# Reshaping a Nanobody Interface on a Nucleotidyltransferase Domain

The target is a polymerase beta nucleotidyltransferase domain-containing protein from Pseudomonadota. The binder is a nanobody, a single antibody domain that meets its target mainly through three loops, CDR1 to CDR3. Residues in both proteins are numbered sequentially along the chains shown, not by an antibody numbering scheme.

Target sequence: MHAALETLTLSPEQLEIIRQILHRHVPQYAVWAFGSRTKGTAKPYSDLDLAVITTREPLPLSVHADLTDAFSESDLPWKVDLADWQLLSEAFRTEIAKHYVVLQKADKTNRLPENPRPPKH

Starting nanobody sequence: QVQLQESGGGLVQPGGSLRLSCAASGSIAGIEILGWYRQPPGKQREWVATITSSGKTDYADSVKGRFAISRDNAKNTVYLQMNDLKPEDTAVYYCNAISPDDESWGQGTQVTVSS

The site centers on a target helix that offers an aromatic residue (W85), charged residues (E90, R93, E95, K98) and the small residues T94 and A97. Around it lie target residues W32, T55, Y100 and M1. In the starting design, binder E32 and I33 in CDR1 lay against W85 and R93, with E32 also forming a salt bridge to R93. In CDR2, T50 packed on T94, T52 and S54 hydrogen-bonded to E90, and D58 paired with K98 although E95, of like charge, was close by. In CDR3, I98 met target W32, A97 and Y100, P100 rested on T55, and E103 hydrogen-bonded to Y100.

All structures and outcomes here were computed, not measured, so whether any of these designs truly binds is unknown. Each mutant is compared with the baseline, the best design up to that point.

## Mutant 1: P100V

This substitution exchanged one nonpolar CDR3 residue for another. In the baseline, P100 packed on target T55.

The mutant ranked level with the baseline, which stayed unchanged. V100 kept the contact with T55 and also reached I53. Both side chains are nonpolar and modest in size, which may be why the exchange made so little difference.

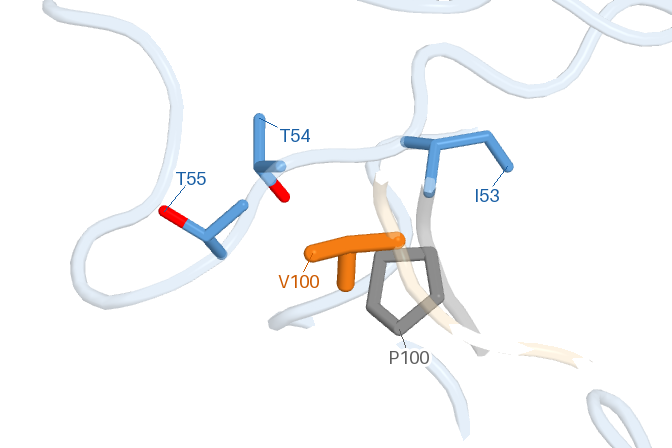
Close-up of P100V near target residues I53, T54 and T55, with the old side chain in gray, the new one in orange and the target in blue. The close-ups each come from a single predicted structure, whose polar contacts are dashed; a bond that most other predictions lack is treated as absent in the text.

## Mutant 2: K56T

Position 56 is in CDR2. The baseline's lysine came near target E90 but made little of it, despite the opposite charges.

The mutant was predicted to strengthen binding, and K56T was carried forward. T56 formed a hydrogen bond to E90. That bond is one possible reason for the gain, but a single substitution cannot show whether adding threonine or removing lysine mattered more.

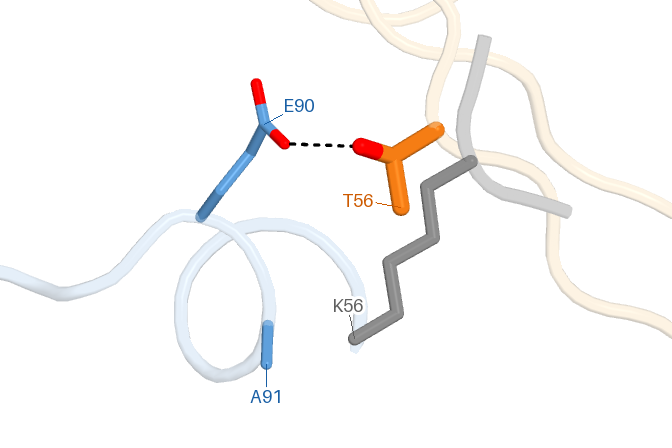
Close-up of K56T beside target residues E90 and A91.

## Mutant 3: T56I + P100T

Two loops changed together. T56, now part of the baseline, hydrogen-bonded to E90 from CDR2, while P100 in CDR3 packed on I53 and T55.

No real difference was predicted, and the baseline was kept. I56 made only slight contact with E90, as expected of a side chain that cannot hydrogen-bond, while T100 held the same two neighbors as proline. The hydrogen bond from T56 therefore does not look essential, although a compensating effect from P100T cannot be excluded.

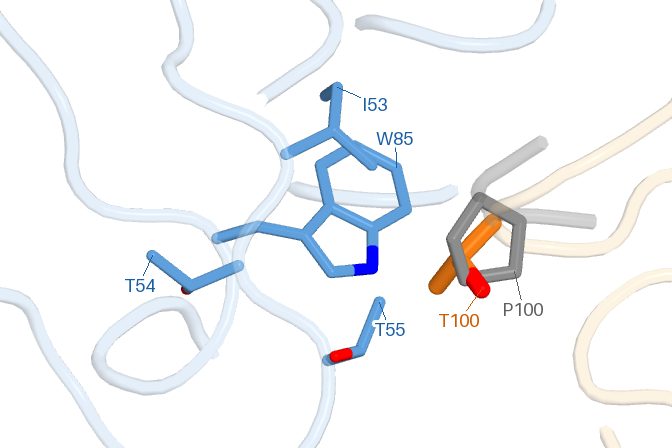
Close-up of P100T with target residues I53, T54, T55 and W85.

## Mutant 4: T50S + S54L + D58R + D101R

Three of these substitutions fell in CDR2 and one in CDR3. T50 packed on T94, S54 hydrogen-bonded to E90, and D58 formed a salt bridge with K98 while sitting near E95. D101 had almost no contact with the target.

The mutant ranked far below the baseline and was set aside. The model could no longer place the nanobody on the target with confidence, so there are no new contacts to interpret. One plausible factor is that D58R put a positive charge where K98 had been paired with a negative one, but the four changes cannot be separated.

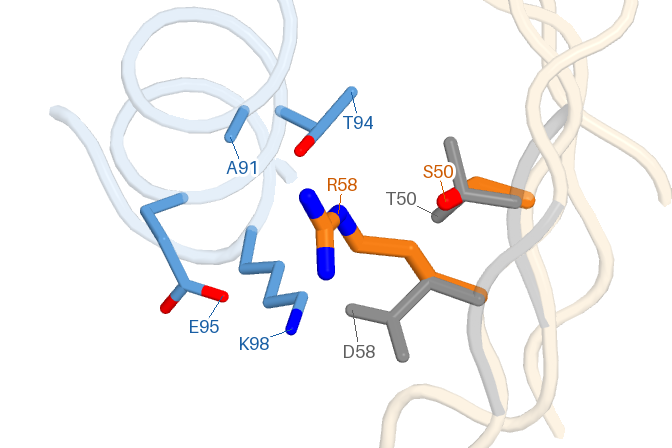
Close-up of D58R and T50S, laid onto the earlier design's pose, near target residues A91, T94, E95 and K98.

## Mutant 5: T50Q

Here position 50 changed alone. Its threonine, in CDR2, packed on target T94.

Binding was predicted to weaken greatly, and T50 was retained. The binder again had no trustworthy placement. Glutamine is longer than threonine, and the space facing T94 may be too tight for it.

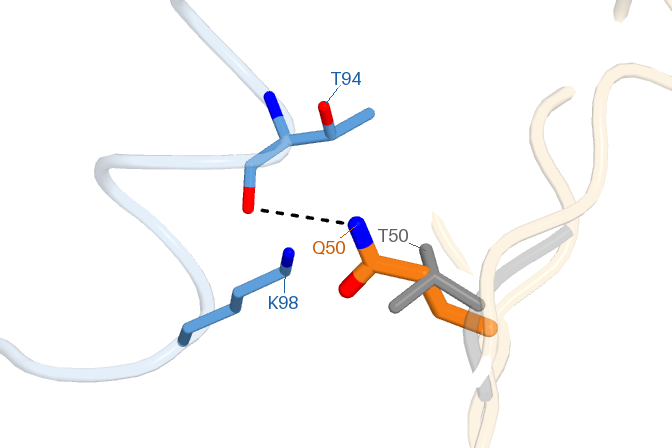
Close-up of T50Q near target residues T94 and K98.

## Mutant 6: E32W + S54D + D101E + D102G

In CDR1, E32 hydrogen-bonded to W85, packed on W85 and R93, and formed a salt bridge with R93. In CDR2, S54 hydrogen-bonded to E90. The CDR3 residues D101 and D102 had little or no contact with the target.

This combination was predicted to strengthen binding, and all four substitutions entered the baseline. Binder W32 gave up the salt bridge and packed on I53, T55 and W85. D54 packed on E90 but brought a second negative charge close to it. E101 and G102 gained no lasting contact, and the hydrogen bonds from T52 and T56 to E90 disappeared, as did I33's contact with A97. The broad aromatic surface of W32 may have outweighed these losses, but the group was not split to test this.

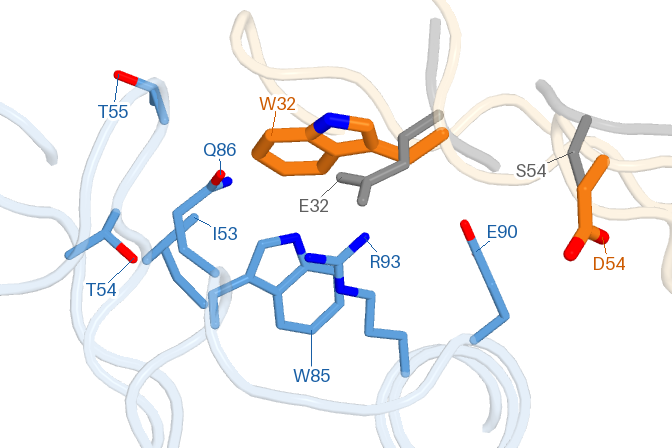
Close-up of E32W and S54D among target residues I53, T54, T55, W85, Q86, E90 and R93.

## Mutant 7: P100T

Position 100 was now tested by itself. P100 packed on T55 in the CDR3 loop.

The mutant ranked far lower, and proline stayed. No confident placement emerged. This contrasts with mutant 3, where T100 was tolerated alongside I56 in an earlier baseline. The contacts do not explain the difference.

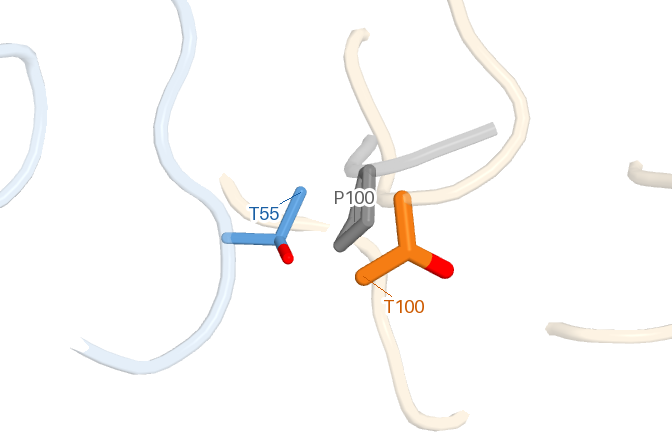
Close-up of P100T, laid onto the earlier design's pose, near target residue T55.

## Mutant 8: T56I

After the changes of mutant 6, T56 in CDR2 no longer had a steady contact with the target.

The mutant ranked on a par with the baseline, which kept its threonine. I56 had no steady contact either, though T52 nearby regained a hydrogen bond to E90. A residue that touches so little can plausibly change from polar to nonpolar at little cost.

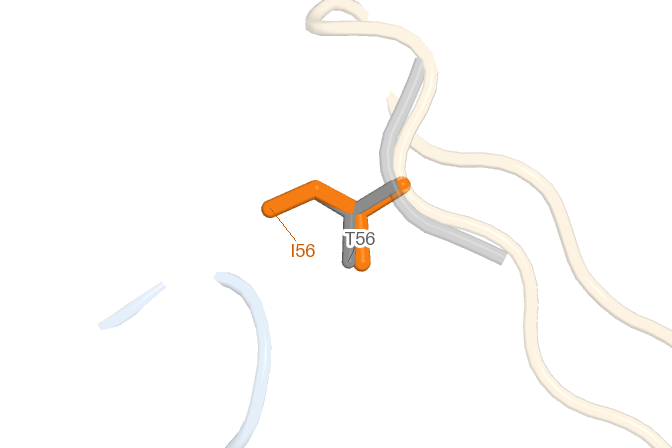
Close-up of T56I, where no target residue is close enough to be drawn.

## Mutant 9: E103L

E103 sits late in CDR3. Its side chain hydrogen-bonded to the backbone of M1 and H2 and to Y100, and it also packed on M1.

Predicted binding fell sharply, and E103 was kept. The nanobody was not confidently placed. Leucine is similar in bulk to glutamate but cannot form hydrogen bonds through its side chain, which probably left these polar partners unsatisfied.

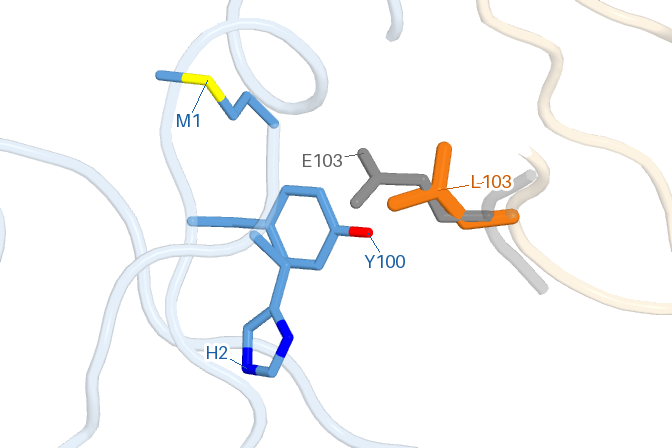
Close-up of E103L, laid onto the earlier design's pose, near target residues M1, H2 and Y100.

## Mutant 10: D54N

D54, in CDR2, packed on E90 with two negative charges close together.

This mutant was predicted to bind more strongly, and N54 joined the baseline. Asparagine kept the packing and added a hydrogen bond to E90, while T52 also gained one. Because asparagine is close to aspartate in size but uncharged, relief of the charge repulsion is a likely reason.

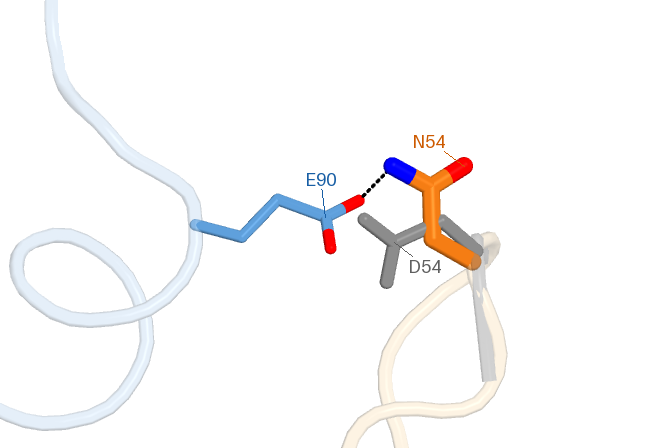
Close-up of D54N beside target residue E90.

## Mutant 11: N54Q + I98L

N54 hydrogen-bonded to E90 and packed on it. In CDR3, I98 packed on target W32.

The pair ranked below the baseline and was not adopted. Q54 still packed on E90 but lost the hydrogen bond, and T50 lost its contact with T94. L98, by contrast, touched more of the target: W32, W85 and A97. The lost polar contact may have cost more than the added nonpolar contact returned, though neither substitution was tested alone.

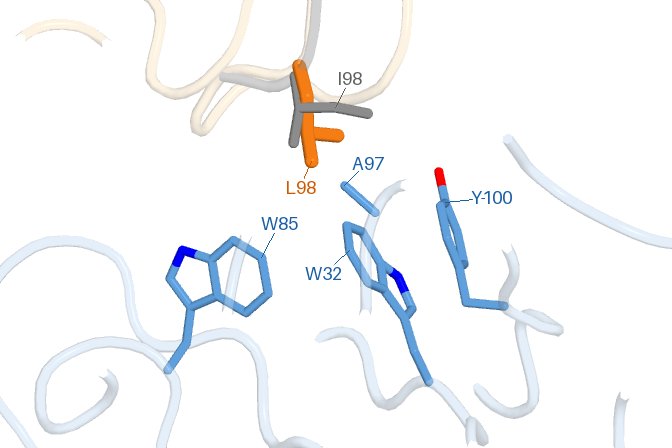
Close-up of I98L among target residues W32, W85, A97 and Y100.

## Mutant 12: I33P + T52I + N54L + E103L

These substitutions touched all three CDRs. I33 packed on W85, R93 and T94. T52 and N54 each hydrogen-bonded to E90 and packed on it. E103 hydrogen-bonded to the backbone of H2 and to Y100.

The mutant was predicted to bind far more weakly, and the baseline stood. No dependable pose was found. Three polar side chains had been replaced by nonpolar ones, which would remove their hydrogen bonds. E103L had already failed alone, but the share of each change here is unknown.

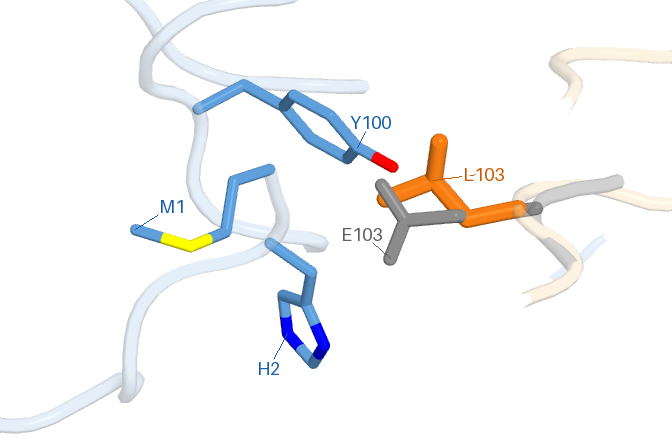
Close-up of E103L, laid onto the earlier design's pose, near target residues M1, H2 and Y100.

## Mutant 13: P100T

The same CDR3 substitution was tried in the newer baseline, which now carried N54. P100 again packed on T55.

It ranked far below the baseline, so proline remained. As in mutant 7, the model gave no confident placement. P100 had only one target contact to lose, so the contacts do not account for so large a drop.

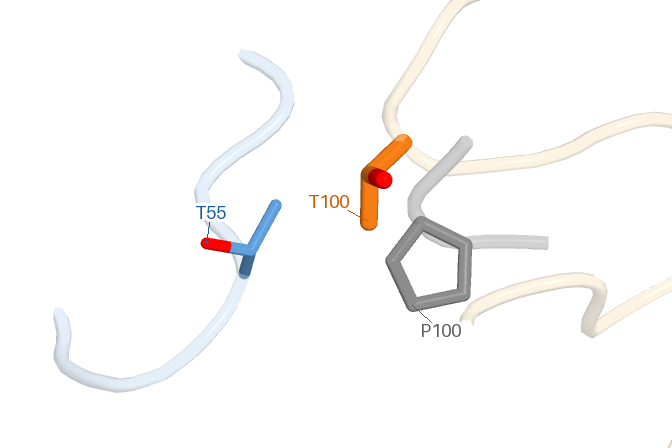
Close-up of P100T near target residue T55.

## Mutant 14: T56I + P100T

The two substitutions of mutant 3 were combined again. T56 only grazed E90, and P100 packed on T55.

The pair was predicted to strengthen binding, and both changes were carried forward. I56 still only grazed E90, and T100 still packed on T55. The one gain was elsewhere, where I98 now also packed on A97. T100 thus fared well beside I56 but not beside T56. The two positions seem to depend on each other, for reasons the contacts do not reveal.

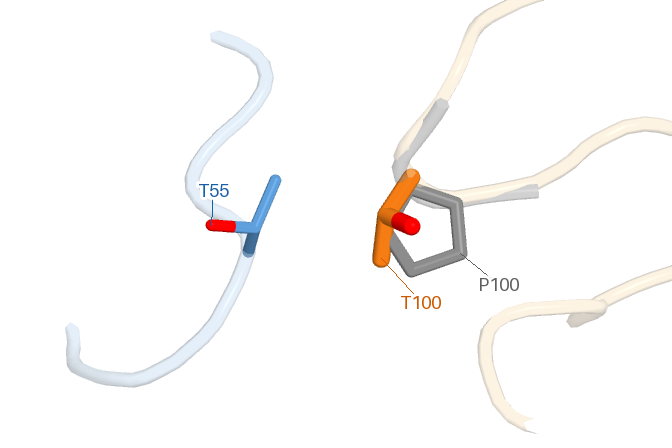
Close-up of P100T near target residue T55.

## Mutant 15: T52I

T52, in CDR2, hydrogen-bonded to E90 and packed on it.

Predicted binding dropped steeply, and T52 was kept. The binder could not be placed reliably. Isoleucine offers nonpolar bulk but no hydrogen bond, a poor exchange beside a charged glutamate.

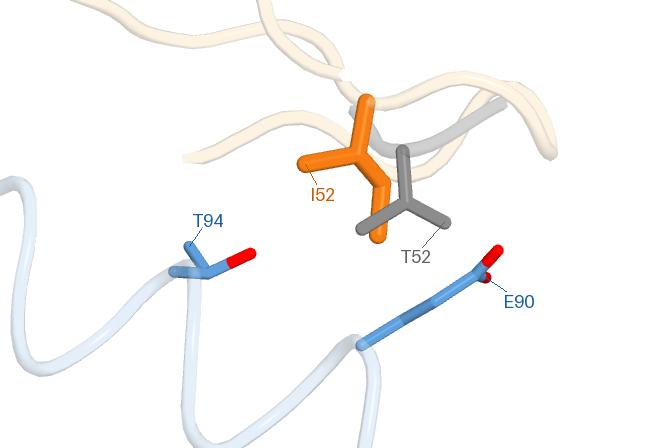
Close-up of T52I near target residues E90 and T94.

## Mutant 16: I33Y

I33, in CDR1, packed on R93 and T94.

The mutant ranked far beneath the baseline, which kept isoleucine. Once more there was no confident pose. Tyrosine is larger and carries a polar hydroxyl, so it may not fit a space that isoleucine filled.

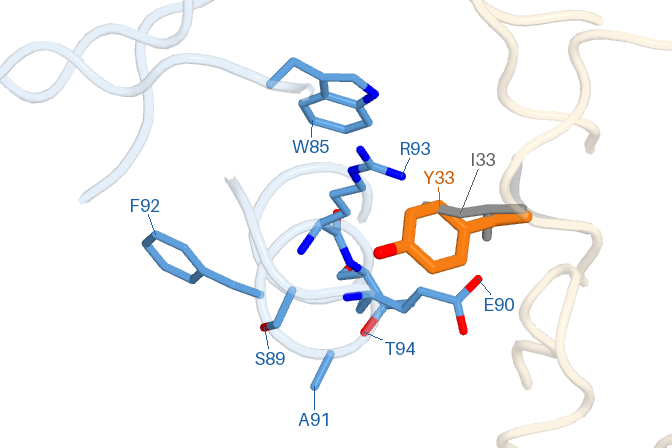
Close-up of I33Y, laid onto the earlier design's pose, among target residues W85, S89, E90, A91, F92, R93 and T94.

## Mutant 17: E103I

E103's side chain hydrogen-bonded to the backbone of M1 and H2, and to H2 and Y100 through their side chains. It also packed on M1.

Binding was predicted to weaken greatly, and E103 stayed. No reliable placement was obtained. Isoleucine, like leucine in mutant 9, cannot supply the hydrogen bonds that glutamate made here.

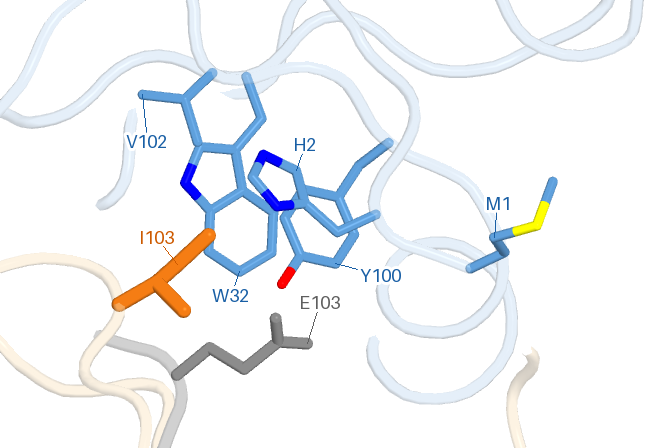
Close-up of E103I near target residues M1, H2, W32, Y100 and V102.

## The Best Design

The highest-ranked design was mutant 14. It differed from the start by E32W, S54N, K56I, P100T, D101E and D102G, and was predicted to bind far more strongly.

Final nanobody sequence: QVQLQESGGGLVQPGGSLRLSCAASGSIAGIWILGWYRQPPGKQREWVATITSNGITDYADSVKGRFAISRDNAKNTVYLQMNDLKPEDTAVYYCNAISTEGESWGQGTQVTVSS

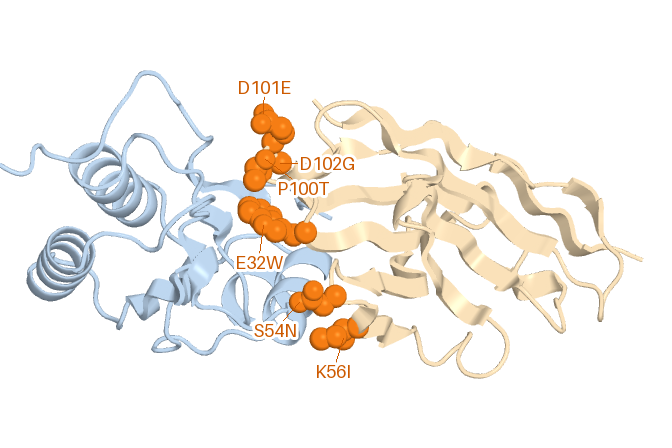
The whole final complex, with the target in pale blue, the binder in pale orange and the side chains that differ from the start as orange spheres.

In its modelled interface, binder W32 packed on I53, T55 and W85, while T52, S53 and N54 all hydrogen-bonded to E90. E101 formed a salt bridge with K108, a contact not seen when D101E was introduced.

## What This Target Wants from a Binder

The predictions favor a polar, uncharged CDR2 surface facing E90. Threonine suited position 52, where isoleucine alone failed. At position 54, asparagine outranked aspartate in a direct comparison, which argues against placing a negative charge beside E90. Glutamine and leucine at 54 appeared only in weaker combinations, so the evidence against them is less certain.

At position 103, the predictions favor glutamate, which can hydrogen-bond to M1, H2 and Y100. Leucine and isoleucine each failed there alone.

Two positions appear to need a close fit. Position 50, facing T94, favored threonine over the longer glutamine, and position 33, near R93 and T94, favored isoleucine over the larger tyrosine. Nonpolar and aromatic surface seems welcome elsewhere: tryptophan at 32 lay against I53, T55 and W85, and isoleucine at 98 lay near target W32, W85 and A97. The benefit of W32 was seen only within a group, however, and I98 was never tested alone.

D58 is best left as it is, since it pairs with K98, though its replacement by arginine was tried only among other changes. Position 56 tolerated both threonine and isoleucine. Position 100 calls for more care: threonine there failed twice beside T56 but did well beside I56, so the two are best changed together.

Overall, the predictions advise against nonpolar replacements for the polar residues at 52 and 103, added negative charge near E90, and oversized side chains at 33 and 50.